Q: How can a small binder suit a site that mixes oily, aromatic side chains with acidic ones that prefer water? The target is a ribosomal-protein-alanine acetyltransferase from Rhodobacterales: MTRIHVRPGRPFDAGAMAALLNAIIARGGSTAFTTPVTGDVLRDWMAAGDAWHVAEQDGDVIGFQWVGPHADLPADTCDIATFVALDRHGLGVGSALFDASRRAARDRGYRFIVAVIRADNAGGLAYYGSRGFEITRHLPSQRLDDGTTVDKVLTSYRL

The starting minibinder is: MKLSDFSPDVLEQLFEEYARARSGGILGRLNYLAVRKQMSLEAFSKKFPDIGEEEAKKIWAFWRENPEELDAYFAERLEKLKKQ

Predicted starting complex, target first:
Amino acid sequence: MTRIHVRPGRPFDAGAMAALLNAIIARGGSTAFTTPVTGDVLRDWMAAGDAWHVAEQDGDVIGFQWVGPHADLPADTCDIATFVALDRHGLGVGSALFDASRRAARDRGYRFIVAVIRADNAGGLAYYGSRGFEITRHLPSQRLDDGTTVDKVLTSYRL
Amino acid sequence: MKLSDFSPDVLEQLFEEYARARSGGILGRLNYLAVRKQMSLEAFSKKFPDIGEEEAKKIWAFWRENPEELDAYFAERLEKLKKQ
């Protein structure tokens, strides 16, 4: 079995990361946004100094995770997002990413990591729950960019 | 051009995009950046069909040339609404 290697994301990863994200967006059902993003937009965001990690297998980027501030969260709390290639679930990619992201969040002085997830995203709920996140708030009837509404939950991890 | 040159209705439509993006986590933020940085004037006009053609051209150009000014305006407006 080829090992999964996690490392900090770099600007040269932006193209592969965008392709991975756009495949997830095109599949639908787990995201609210349908507009593909370019590697250039993602690269510009990466330059802002947030913590980005990529997971590699056989030279391919098969997942990435981001932690960073969110204006609606307290200063001691960061936001998190996780994206794993659709054909690579169940391989421990998300766990390896979180080990790195948790360390980076702690090193930056955060006390909490928060994920806001769709309530119907069973995979996401299971992932964050298995990492020790606990649901702290329910967010009913959240409006998406296509005009539909979904319920969301806010789940929190103490560093 | 300056921010006060634009009608309240125009600014309100862009503010709604900002507010949704801010509450949407990474995907909301990426969508907002994509609208600002990737969207052609033609696509912009289709997204905001109630903005007249000439005003759409002006606000589209202003937004791309002055992203920080417009974001600061929207952020201040959003904070005022949250304190009500």

A: It has to cover nonpolar surface while leaving polar groups with partners. All structures and outcomes here are computed, with no experiment behind them. Each step is compared with the parent sequence, the best design so far.

Q: What does R20L+L27I+L30F do?

A: It is predicted to destabilize the complex severely. In the parent, binder Arg20 touches target Asp145, Leu27 meets target Thr31 and Phe83, and Leu30 lies against target Val37, Leu42 and Trp45. The variant has no reliable pose, so contacts cannot explain the loss.

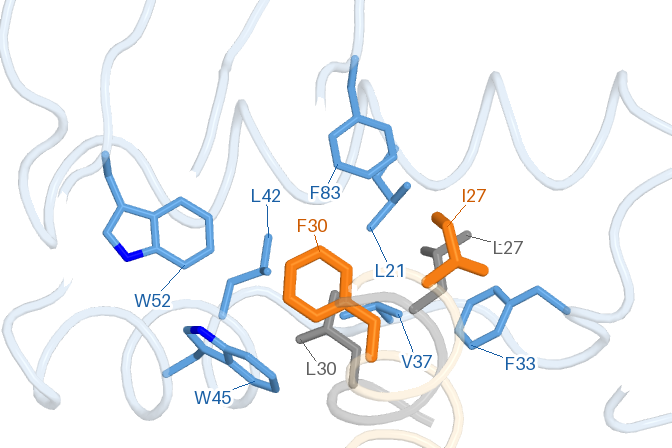
L30F and L27I near target Phe33, Trp45 and Phe83, with old side chains gray, new ones orange and target residues blue. In every panel, a dashed line is a polar contact in that particular model; the discussion ignores those that don't recur across predictions.

Q: And I26V+N31R+Q38V, all in the second helix?

A: Strong destabilization is predicted. Binder Ile26 originally sits among target Trp45, Trp66, Ala81 and Phe83, Asn31 touches target Phe33, and Gln38 hydrogen-bonds to target Pro36 and Thr38. Where their replacements go is uncertain.

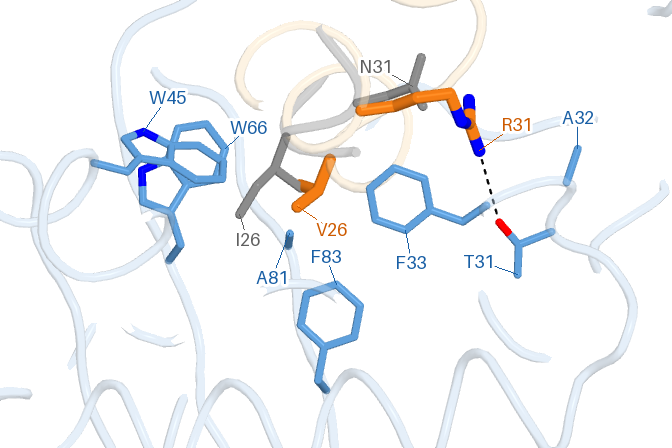
I26V and N31R beside target Phe33, Trp45, Trp66 and Phe83.

Q: What about L33F?

A: Predicted stability is about the same, so the parent stays. Binder Leu33 touches target Val41, and phenylalanine also reaches target Asp44 and Trp45, without evident benefit.

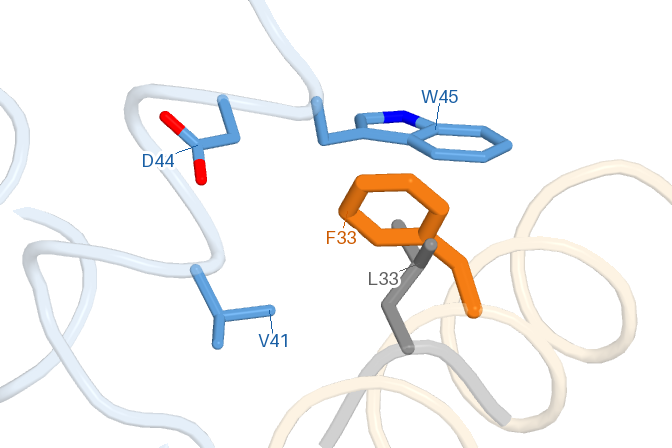
L33F with target Val41, Asp44 and Trp45.

Q: How does I26F fare?

A: This change is predicted to stabilize the complex greatly, and it enters the parent sequence. Binder Phe26 keeps the isoleucine's partners and adds target Leu21, Trp52 and Phe64. The ring probably fills an aromatic pocket that isoleucine leaves partly empty. Binder Arg22 and Ser23 also gain hydrogen bonds to target Ala71 and Asp72, respectively.

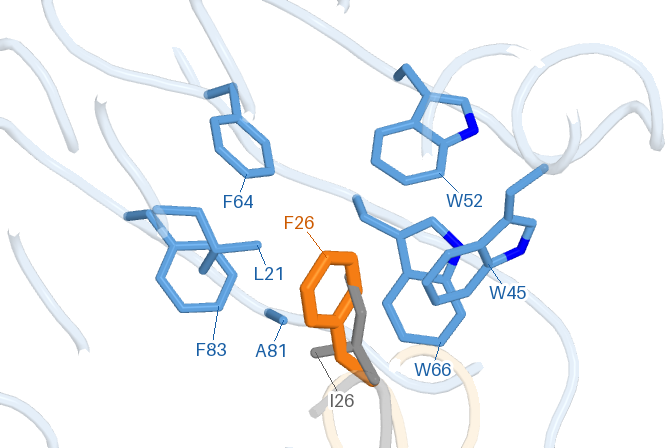
I26F among target Leu21, Trp45, Trp52, Phe64, Trp66 and Phe83.

Q: What follows from Q38R?

A: It is predicted to destabilize the complex. Binder Gln38 bonds to the backbone of target Pro36 and Thr38. Arginine loses those bonds, keeps another to Thr38 and forms a salt bridge with target Asp40. Binder Leu30 and Asn31 also leave target Phe33, so disturbed packing may outweigh the new charge pair.

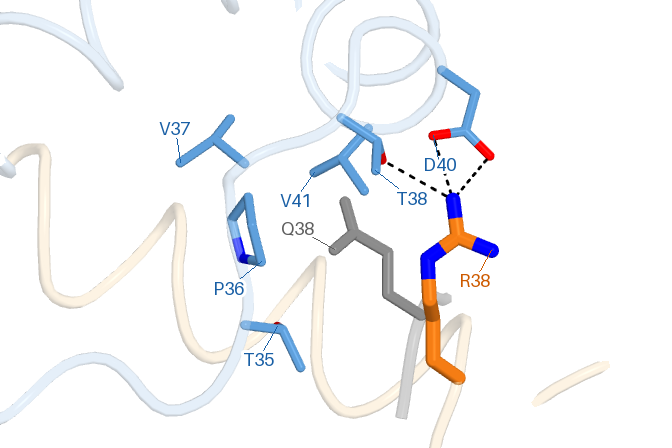
Q38R near target Pro36, Thr38 and Asp40.

Q: And adding a hydroxyl, with F26Y?

A: That is predicted to destabilize the complex sharply. Binder Tyr26 makes a backbone hydrogen bond to target Asp79 but loses target Leu21, Trp52 and Phe64. This oily part of the pocket probably cannot compensate a hydroxyl for leaving water.

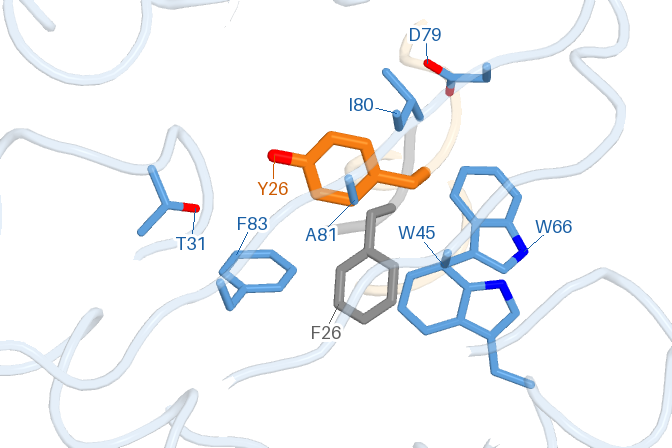
F26Y with target Trp45, Trp66, Asp79 and Phe83.

Q: What happens with S23L+G25N+F26M?

A: The prediction is a much less stable complex, with no dependable pose. Leucine cannot reproduce a serine hydroxyl's bonding, and binder Ser23 bonds to target Asp72. The binder's loop Gly25, which grazes target His70 and Asp79, gains bulk, while position 26 loses its ring. Any of these could contribute.

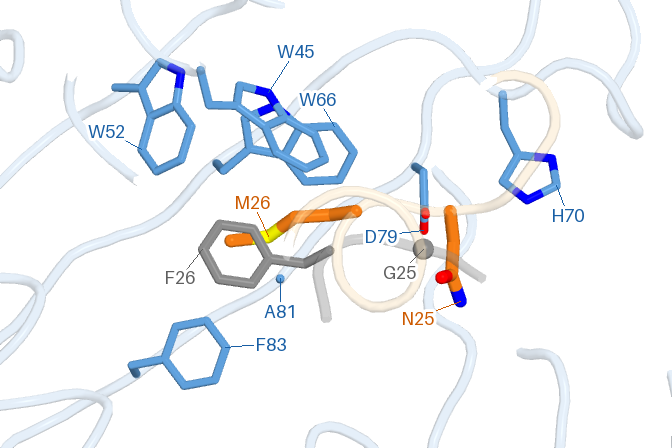
F26M and G25N near target Trp45, Trp66, His70 and Asp79.

Q: How about L30Y?

A: This step is predicted to destabilize the complex. Binder Leu30 contacts target Leu21, Phe33, Val37 and Trp45. Tyrosine trades Leu21 and Trp45 for target Val41, Leu42 and hydrogen bonds to Thr38. Binder Phe26 also loses target Phe64, suggesting that the larger neighbor unsettles its fit.

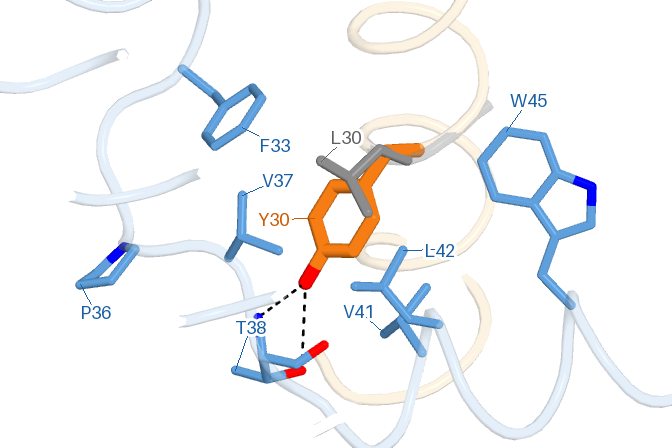
L30Y beside target Phe33, Val37, Thr38 and Trp45.

Q: And G25V+F26V+K82R?

A: Together they are predicted to destabilize the complex heavily. The binder loses a flexible glycine, shortens its pocket residue and replaces Lys82, which bonds to the backbone of target Ala71. Without a trustworthy pose, the cause remains open.

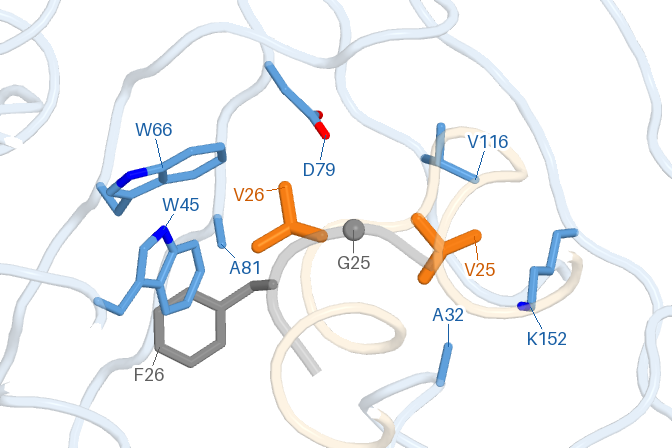
F26V and G25V near target Trp45, Trp66, Asp79 and Ala81.

Q: What does R29V+N31W+Q38K give?

A: Destabilization is predicted. Binder Val29 still touches target Trp45 but lacks arginine's salt bridge to Asp50 and hydrogen bond to Pro69. Binder Trp31 keeps target Phe33 and adds Ala32, while Lys38 gives up glutamine's hydrogen bonds and only brushes target Thr35. Their effects cannot be separated.

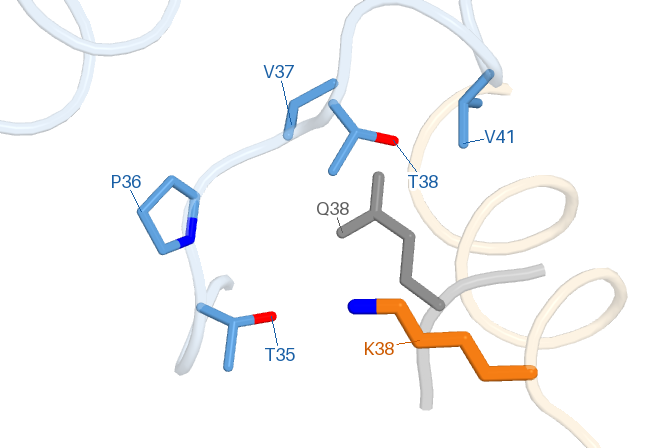
Q38K with target Thr35, Pro36 and Thr38.

Q: What about S23Q+F26R+L33R?

A: The complex is predicted to be far less stable, and no clear pose emerges. Binder Phe26 and Leu33 both lie against target Trp45 in the parent. Putting charges on such nonpolar surface is plausibly costly, though replacing binder Ser23 may matter too.

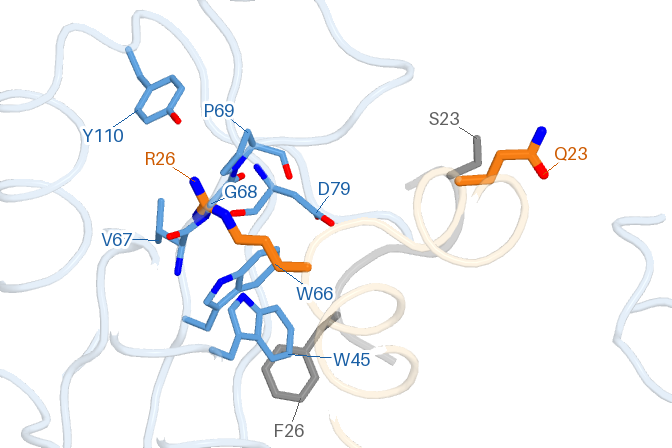
F26R and S23Q, laid onto the parent's pose, near target Trp45, Trp66, Pro69 and Asp79.

Q: And R29A+L33F+A34L?

A: This set is predicted to stabilize the complex greatly, and all three changes join Phe26 in the parent sequence. Binder Ala29 keeps target Trp45 but releases Asp50 and Pro69, which binder Arg22 takes up. Binder Phe33 covers target Trp45 and Ala48, leaving Val41. Binder Leu34 reaches that valine while retaining alanine's contact with target Phe33.

Better nonpolar coverage may explain the gain, which comes even though binder Gln38 loses its bonds to the target backbone. No single change can take the credit, and L33F alone makes little difference in the starting design.

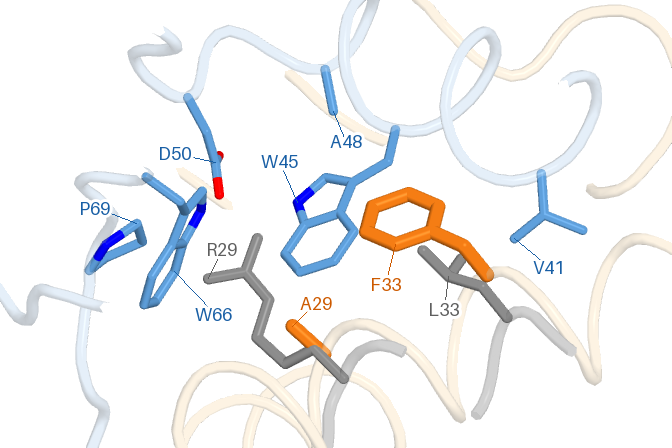
L33F and R29A with target Val41, Trp45, Ala48 and Asp50.

Q: What does F26I do in this setting?

A: It is predicted to destabilize the complex strongly. Binder Ile26 retains target Trp45, Trp66, Ala81 and Phe83 but loses Leu21, Trp52 and Phe64. This mirrors I26F and supports the idea that filling the pocket matters.

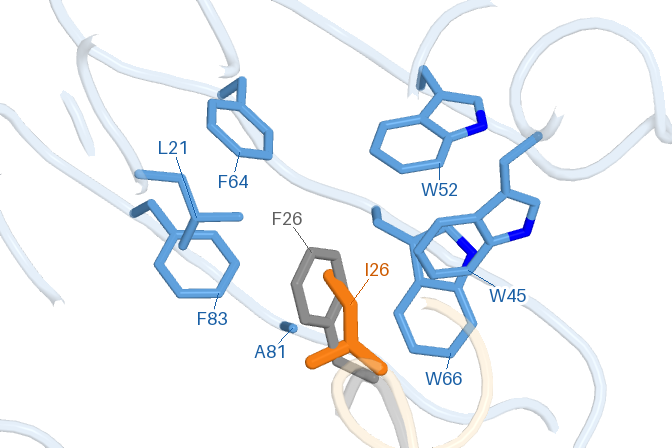
F26I among target Leu21, Trp45, Trp52 and Phe64.

Q: How does R22F+F26Y+L30W fare?

A: A large destabilization is predicted, with no reliable pose. The changes remove the binder charge that pairs with target Asp50 and enlarge both residues 26 and 30 beside target Trp45. Given its earlier result, F26Y might suffice to explain the loss.

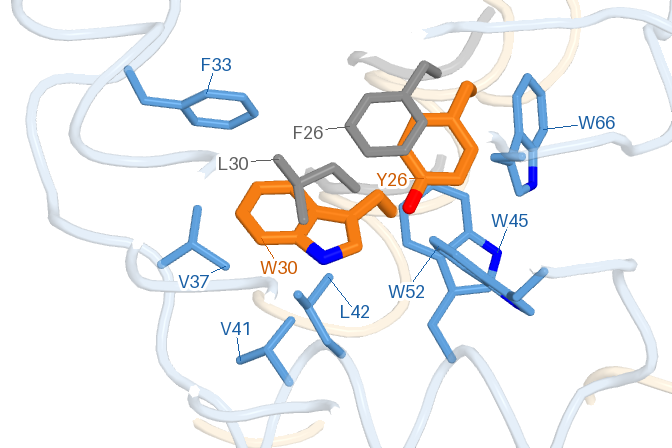
F26Y and L30W, laid onto the parent's pose, near target Phe33, Val37, Trp45 and Trp66.

Q: And Q38N?

A: Predicted stability hardly moves, and the parent is kept. Binder Gln38 now only skims target Thr35, and asparagine has no lasting contact, so there seems little to lose.

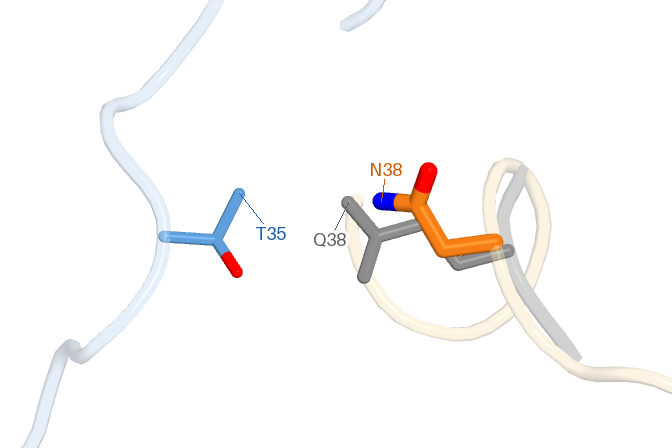
Q38N beside target Thr35.

Q: What happens with R22K+L27F+W63Y?

A: It is predicted to destabilize the complex severely. Binder Lys22 preserves arginine's links to target Asp50 and Ala71 but loses Pro69. Binder Phe27 keeps target Phe33 and adds Leu21, Ile25 and Phe83. Binder position 63 has no persistent target contact with either side chain. These contacts do not explain so large a loss.

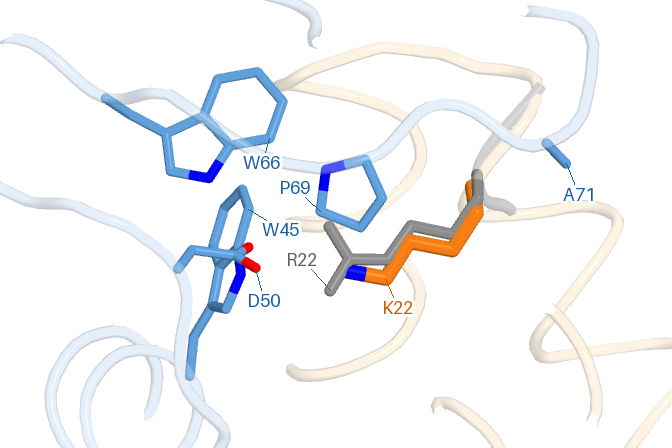
R22K near target Asp50, Pro69 and Ala71.

Q: Which design comes out best overall?

A: The one carrying I26F+R29A+L33F+A34L, predicted to form a far more stable complex than the start, with a confidently modelled interface: MKLSDFSPDVLEQLFEEYARARSGGFLGALNYFLVRKQMSLEAFSKKFPDIGEEEAKKIWAFWRENPEELDAYFAERLEKLKKQ

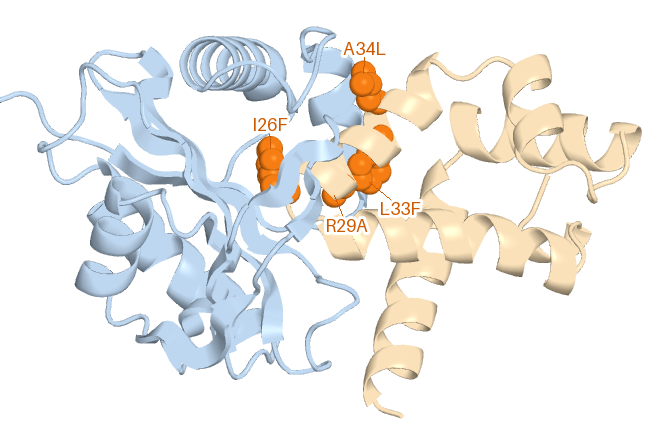
The whole final complex, with the target pale blue, the binder pale orange and side chains that differ from the start as orange spheres.

Q: So what does this target want from a binder?

A: Most clearly, the predictions favor phenylalanine at binder position 26, reaching target Leu21, Trp52 and Phe64. Around it they favor a nonpolar helix face of Leu27, Ala29, Leu30, Phe33 and Leu34, covering target Phe33, Val37, Val41, Trp45 and Ala48. Polar residues complete the modelled interface, though none is tested alone: binder Arg22 and Lys37 pair with target Asp50 and Asp44, while binder Ser23 and Lys82 hydrogen-bond to the target loop around Asp72.

The predictions disfavor isoleucine or tyrosine at binder position 26, tyrosine at 30 and arginine at 38. They suggest avoiding new hydrogen bonds or salt bridges that come at the expense of nonpolar packing.